Mutating a nanobody against a CdiI immunity protein

A phenylalanine on one of the target's helices offers its broad, nonpolar ring to a binder. Around it lies a largely helical site that mixes hydrophobic side chains with asparagines and charged residues. Our target is a bacterial CdiI immunity protein domain-containing protein, and our binder is a nanobody. Every structure and outcome here reflects a prediction model's view of the interface, not a laboratory measurement.

The target sequence: MRVGKHTIFMIKFITDFINGEIERYFFDLDYSAYVIEHFPHMEYENSELADKFAHTVDRAYELGTSPGLSDEEFRMEIANAFNEWLGEKRPNLI

The starting nanobody: QVQLVESGGGMVQPGGSLRLSCAASGFTSQYAWMSWVRRAPGKGPEWVSTIMLSYGITSYADSVKGRFTISRDNAKNTLYLQMNSLKPEDTALYYCAREYLRLGRPRFDHWGQGTQVTVSS

Predicted structure:
Amino acid sequence: MRVGKHTIFMIKFITDFINGEIERYFFDLDYSAYVIEHFPHMEYENSELADKFAHTVDRAYELGTSPGLSDEEFRMEIANAFNEWLGEKRPNLI
Amino acid sequence: QVQLVESGGGMVQPGGSLRLSCAASGFTSQYAWMSWVRRAPGKGPEWVSTIMLSYGITSYADSVKGRFTISRDNAKNTLYLQMNSLKPEDTALYYCAREYLRLGRPRFDHWGQGTQVTVSS
Repeated sequence: MRVGKHTIFMIKFITDFINGEIERYFFDLDYSAYVIEHFPHMEYENSELADKFAHTVDRAYELGTSPGLSDEEFRMEIANAFNEWLGEKRPNLI
Repeated sequence: QVQLVESGGGMVQPGGSLRLSCAASGFTSQYAWMSWVRRAPGKGPEWVSTIMLSYGITSYADSVKGRFTISRDNAKNTLYLQMNSLKPEDTALYYCAREYLRLGRPRFDHWGQGTQVTVSS
């Protein structure tokens, strides 16, 4: 899969959260700023992949800021959306 | 605890090839990013290449693009660096490490002991 440096940055940021390297609080502090900074460049790098980010990870983030999810439930929702974003060819991830 | 052990280094002539291996033991997340980093004599560490374990997303330093290929075998928990068209400036101690971001900057941990690559006539 070919991706540009801005898309790679966002992938790394999101996987750091999925992996537990950063906690929910710090993920929330940086998420919106990173999307604002990087998303326009991600669109130039690969518009189809950037559109898919918006409909998967970003939507899961928006929905997960409303009620009731524990940090671990939220992390799992982000992981599921991340796997939807990057591809369908990783069935053994579940 | 994750432990990384590099191997496959050696002496080669300019234009030659080597394949480095990095054996991982302990827990390693499928979402992890693993990197090769090298340290030439008298120099600080230089990032070479990175791969994301689950989706195989790769990136390379400009100095090695087209010559080096990072890959991995998930079943064996092993990283590889195929180095072709080697140059004297590729002479270095090569390490594998886990890569993560902190404050928007790449950081590396769980360093192996390194494997020496020497390219000379």

Numbering runs sequentially along each chain, without an antibody scheme. We compare each mutant with the parent, meaning the best design so far.

Mutant 1. We begin in the binder's CDR3 loop with L103V, at a leucine that only grazes target Y34. Introducing it sharply lowers predicted affinity, and the mutant cannot be placed reliably on the target. So faint a contact hardly explains this; perhaps valine, which branches next to the backbone, alters the loop's shape.

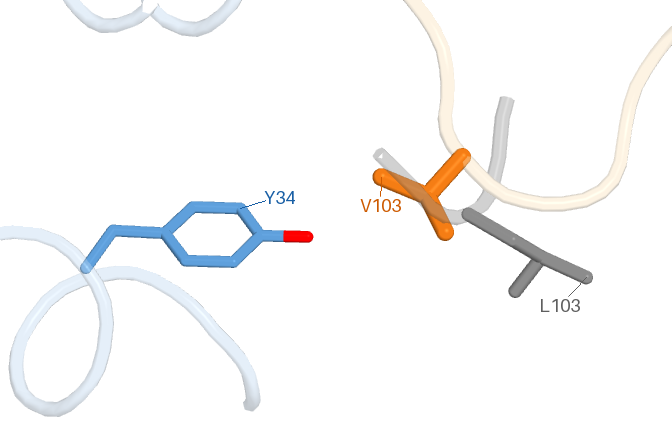
L103V overlaid on the parent's pose near target Y34, with the old side chain gray, the new one orange and target residues blue. Throughout, dashed lines are the polar contacts of just the one model drawn; the text follows the consensus of the predictions, so the two can differ.

Mutant 2. In CDR1, W33N replaces a tryptophan that rests against target I8, I11 and K12 and hydrogen-bonds to T15. It renders the binder much less potent in the prediction, with no dependable pose. Asparagine can make hydrogen bonds, but is probably too small to cover this stretch of helix.

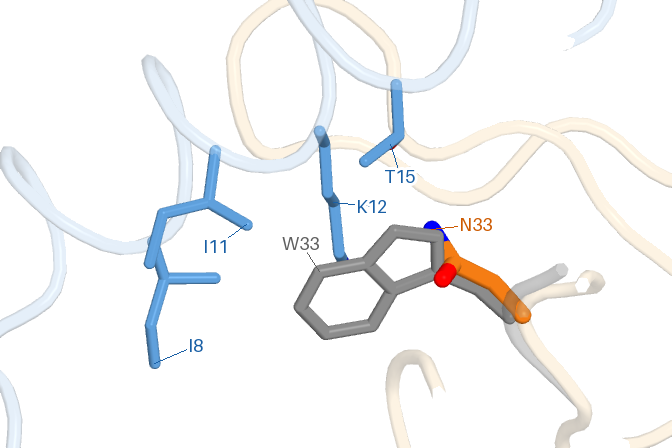
W33N overlaid on the parent's pose, with target I8, I11, K12 and T15.

Mutant 3. In CDR2, Y55S changes a tyrosine that lies against target F82 and L86 and hydrogen-bonds to N83. Were the binder to take it on, we would expect a large loss of binding. The new contacts are uncertain, but serine keeps a hydroxyl without the ring, which likely supplies both reach and hydrophobic cover.

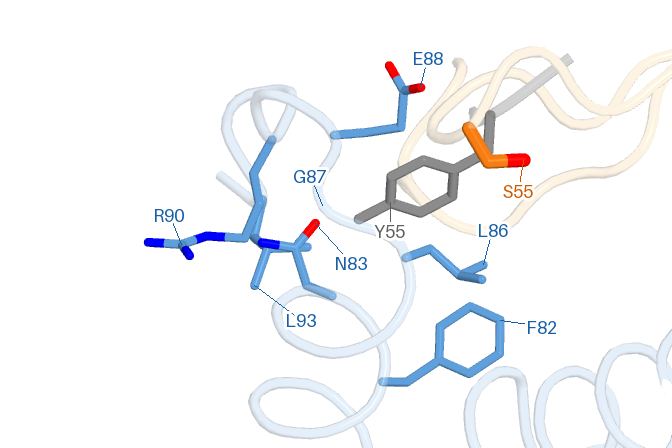
Y55S, with target residues including F82, N83 and L86.

Mutant 4. Now we pair M52H with Y55W, changing the binder methionine and tyrosine that both lean on target F82. Introducing them greatly lowers computed affinity and leaves the pose unresolved. A polar histidine may suit this surface poorly, or the larger ring may crowd it; this pair cannot tell us which.

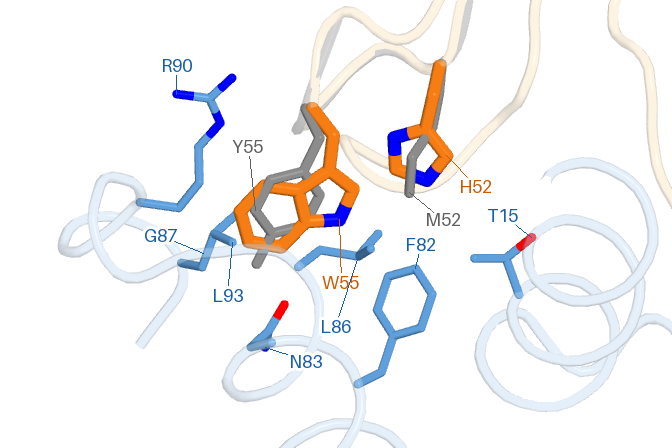
M52H and Y55W overlaid on the parent's pose, near target T15, F82, N83 and L86.

Mutant 5. R98H, at the base of CDR3, replaces an arginine that forms a salt bridge with target E21. It is predicted to render the binder less potent, and no trustworthy pose emerges. Histidine is shorter and mostly uncharged at neutral pH, so it probably cannot maintain the bridge.

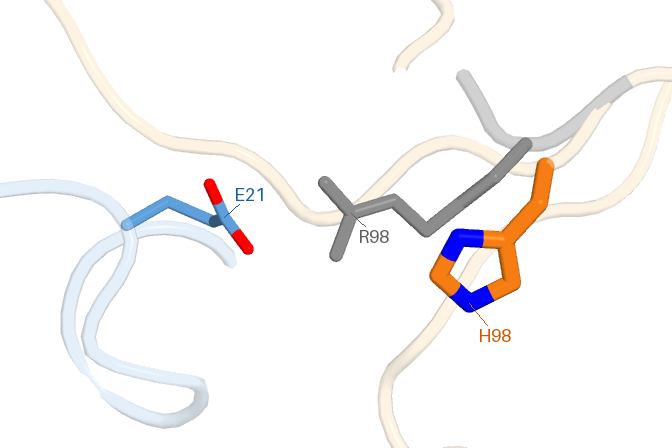
R98H overlaid on the parent's pose, beside target E21.

Mutant 6. A32G and L101V come together. Binder A32 brushes target N19, while binder L101 nestles against target F9, K12 and F13 and hydrogen-bonds through its backbone to D16. With both mutations, the expected result would be a large loss of binding. The arrangement is uncertain, and either a looser CDR1 or valine's shorter reach could be responsible.

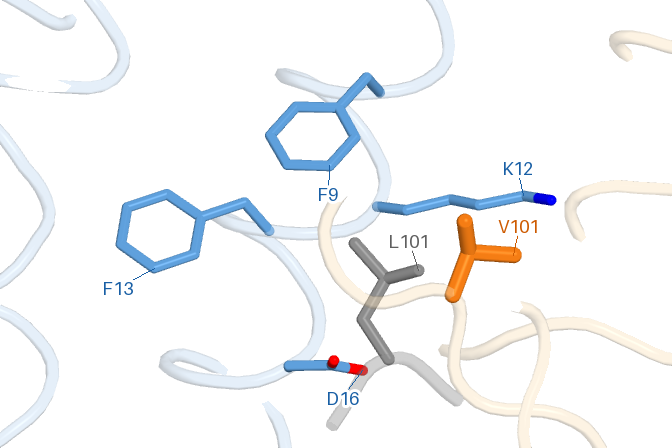
L101V overlaid on the parent's pose, with target F9, K12, F13 and D16.

Mutant 7. Y31E changes a CDR1 tyrosine that sits among target T15, I18, F82 and N83, hydrogen-bonding to N83 and, through its backbone, to N19. Introducing it lowers predicted affinity, with no settled pose. The likely cost is putting a charge where a ring covered partly hydrophobic surface.

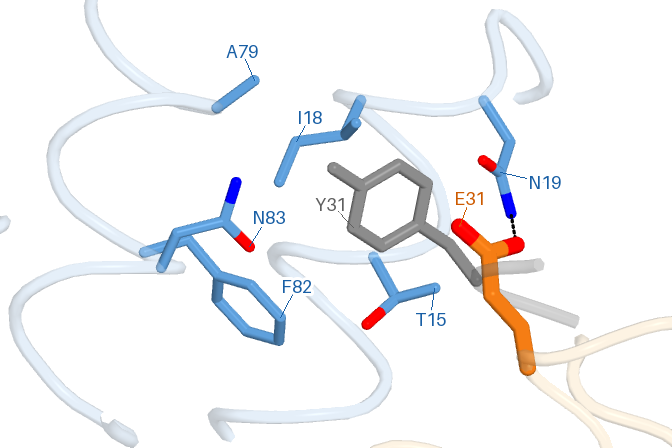
Y31E among target T15, I18, N19, A79, F82 and N83.

Mutant 8. I57V trims one carbon from a CDR2 isoleucine that contacts target M1, I8 and I11. In the model, this renders the binder far less potent, and its placement becomes doubtful. Valine is still hydrophobic, so reach may be what matters on this patch.

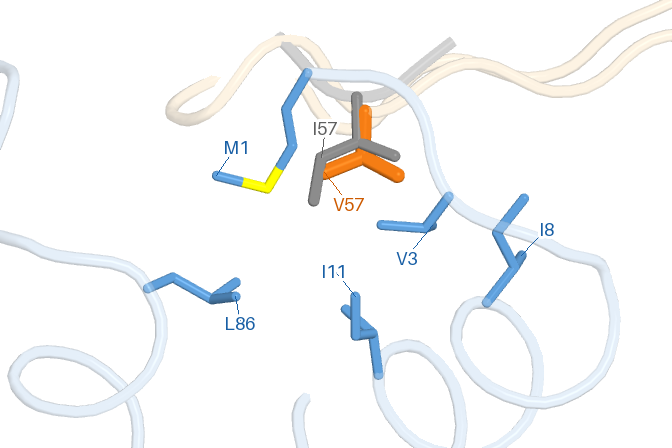
I57V, with target M1, V3, I8, I11 and L86.

Mutant 9. Next come T58I and G104V. Binder T58 lightly touches target I8, and binder G104 skims target F9 and Y34. Were the binder to adopt both, the result would be a steep predicted loss of binding. There is no reliable pose to interpret; valine might strain CDR3, but we cannot separate the mutations.

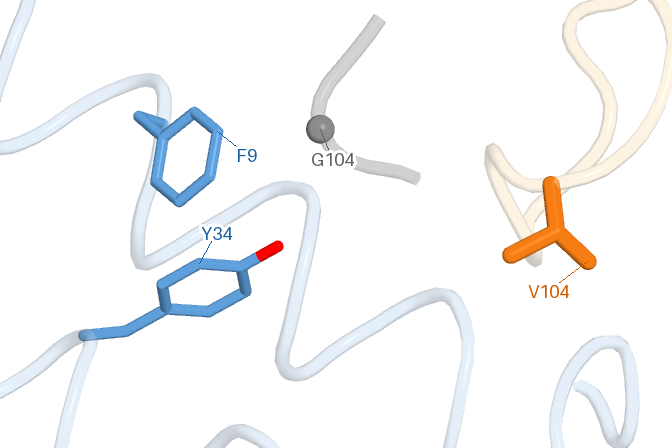
G104V overlaid on the parent's pose, near target F9 and Y34.

Mutant 10. W33Q returns us to the binder tryptophan spanning target I8, I11, K12 and T15. Introducing it greatly lowers modelled affinity, leaving the complex poorly defined. Glutamine is longer than asparagine, yet neither amide substitutes, which suggests that the broad aromatic face matters.

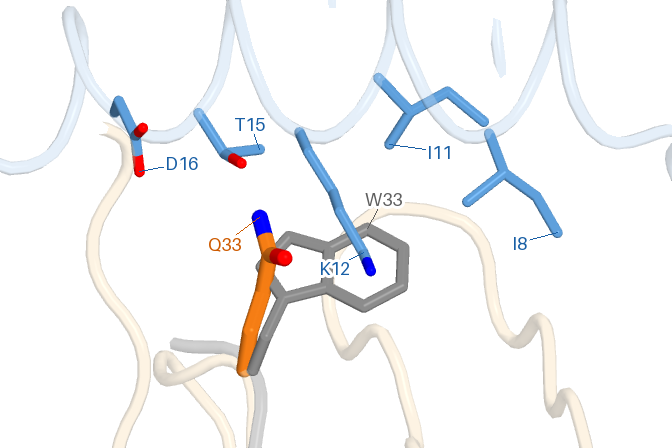
W33Q overlaid on the parent's pose, with target I8, I11, K12, T15 and D16.

Mutant 11. S29D and G104A change a binder serine that hydrogen-bonds to target N19 and the glycine beside target F9 and Y34. Together they are predicted to render the binder much less potent, without a convincing pose. Both mutants that replace G104 fare badly, hinting that CDR3 needs glycine's flexibility, though each carries another mutation.

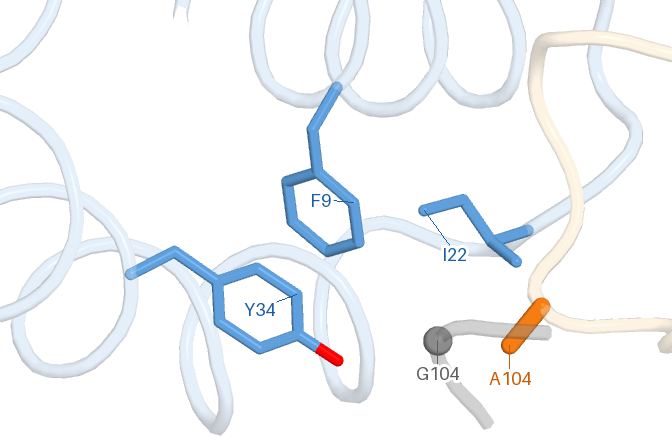
G104A overlaid on the parent's pose, near target F9, I22 and Y34.

Mutant 12. Consider Q30R with S54G. Binder Q30 rests on target L93, while binder S54 has no consistent target contact. Were the binder to take on both, we would expect an improvement in binding, and this becomes the parent. R30 only grazes target N83, and G54 still has no steady partner, so these contacts do not explain the gain. Added positive charge or an easier CDR2 turn might contribute.

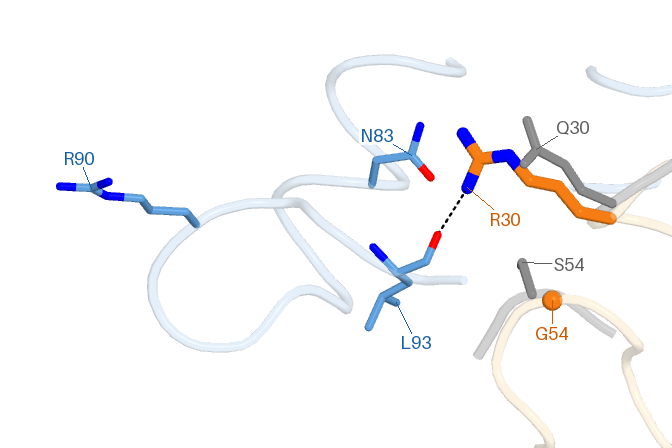
Q30R and S54G, with target N83, R90 and L93.

Mutant 13. Y31F removes the binder hydroxyl that bonds to target N83, and L101V shortens the leucine against target F9, K12 and F13. Introducing both sharply lowers predicted affinity, and the binding geometry is unclear. L101V has now appeared in two poor mutants, which casts suspicion on it, but the missing hydroxyl may also matter.

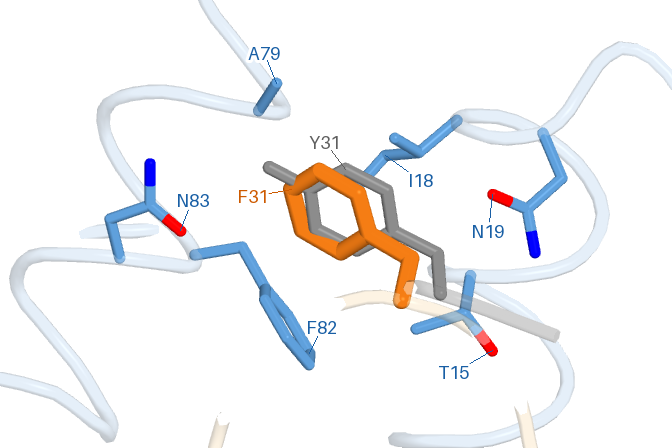
Y31F among target T15, I18, N19, A79, F82 and N83.

Mutant 14. M52L replaces the CDR2 methionine lying against target F82. It renders the binder more potent in the prediction, and we carry it forward. L52 makes only glancing contact with target I11, T15 and F82, and binder Y31 loses its packing against target N83. The contacts offer no clear explanation; possibly the less flexible leucine helps hold the loop in shape.

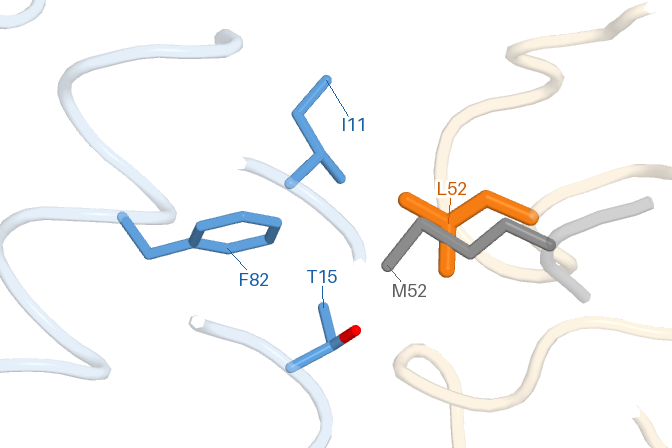
M52L beside target I11, T15 and F82.

Mutant 15. Here we combine R30K and L101K. In the current parent, binder R30 forms a salt bridge with target E88, while binder L101 still meets target F9, K12, F13 and D16. Taking on both would bring a large predicted loss of binding. K30 gives up the bridge and just brushes target N83; K101 loses the packing and backbone bond, only skimming target D16 and E21. Binder L52 and Y55 gain some packing, but S29 and Y31 lose their respective hydrogen bonds to target N19 and N83, and Y31 its packing on T15. Lysine probably suits the phenylalanine patch poorly, though either mutation could contribute.

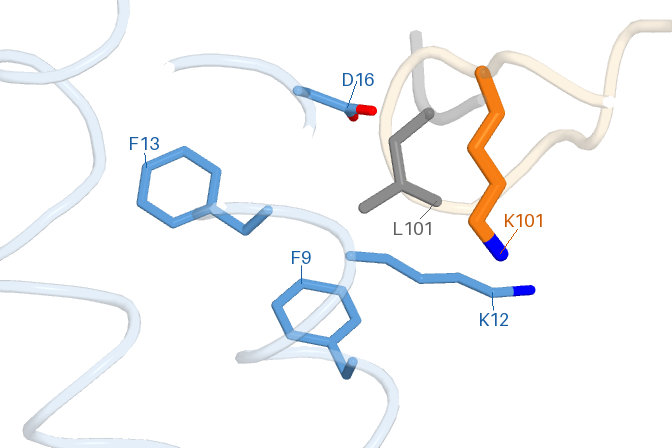
L101K, with target F9, K12, F13 and D16.

Mutant 16. Y55W, by itself, replaces the binder tyrosine that covers target F82 and L86 and hydrogen-bonds to N83. Introducing it raises predicted affinity, so we keep it. W55 spreads across target F82, N83 and L86, trading the N83 hydrogen bond for one to the backbone of G87, while binder I57 regains packing against target I8. The larger ring seems to fit this helix end well. That points toward M52H as the trouble in mutant 4, although the parents differ.

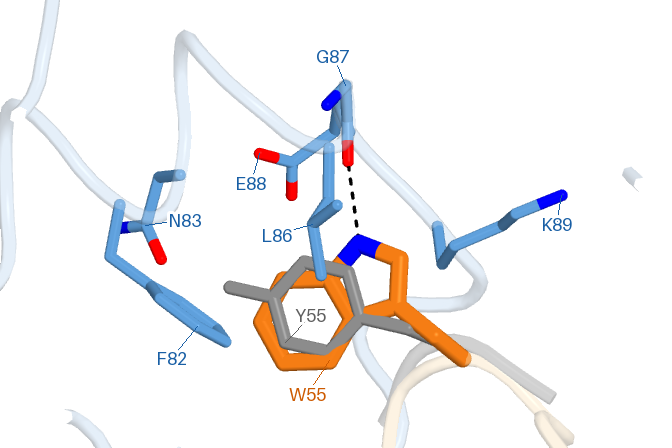
Y55W, with target residues including F82, N83, L86 and G87.

The best design overall is mutant 16, which carries Q30R, M52L, S54G and Y55W and is predicted to bind far better than the starting nanobody.

Its sequence: QVQLVESGGGMVQPGGSLRLSCAASGFTSRYAWMSWVRRAPGKGPEWVSTILLGWGITSYADSVKGRFTISRDNAKNTLYLQMNSLKPEDTALYYCAREYLRLGRPRFDHWGQGTQVTVSS

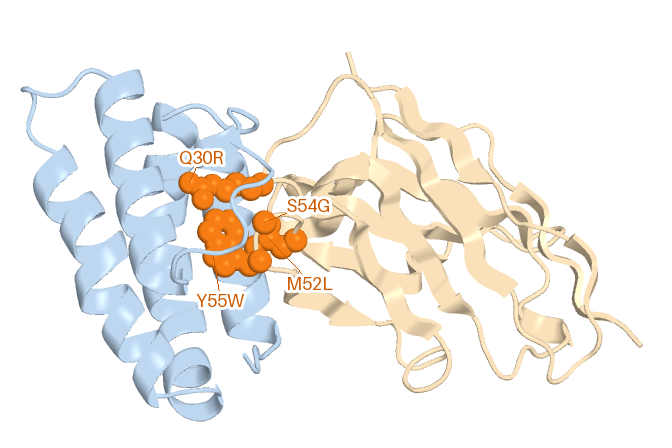
The whole final complex, with the target pale blue, the binder pale orange and side chains that differ from the start as orange spheres.

So what does this target want? The predictions favor aromatic binder residues that both cover surface and make hydrogen bonds: Y31 between target I18 and F82, W33 over target I11 and K12, and W55 across target F82 and L86. Beside them, they favor aliphatic side chains with enough reach, I57 against target V3 and I8, and probably L101 against target F9 and F13.

Around that core, the favored design matches charges, pairing binder R30, R98 and E99 with target E88, E21 and K12, respectively. Binder S29 hydrogen-bonds to target N19, and binder L53 and framework N74 rest against target L93. Leucine is preferred at binder positions 52 and 103 despite little direct contact.

The predictions argue against small or nonaromatic polar replacements for the binder's rings, histidine at 98, and valine at 57 or 103. Less certainly, because the evidence comes from paired mutations, they also favor keeping leucine at 101 and glycine at 54 and 104, and avoiding histidine at 52.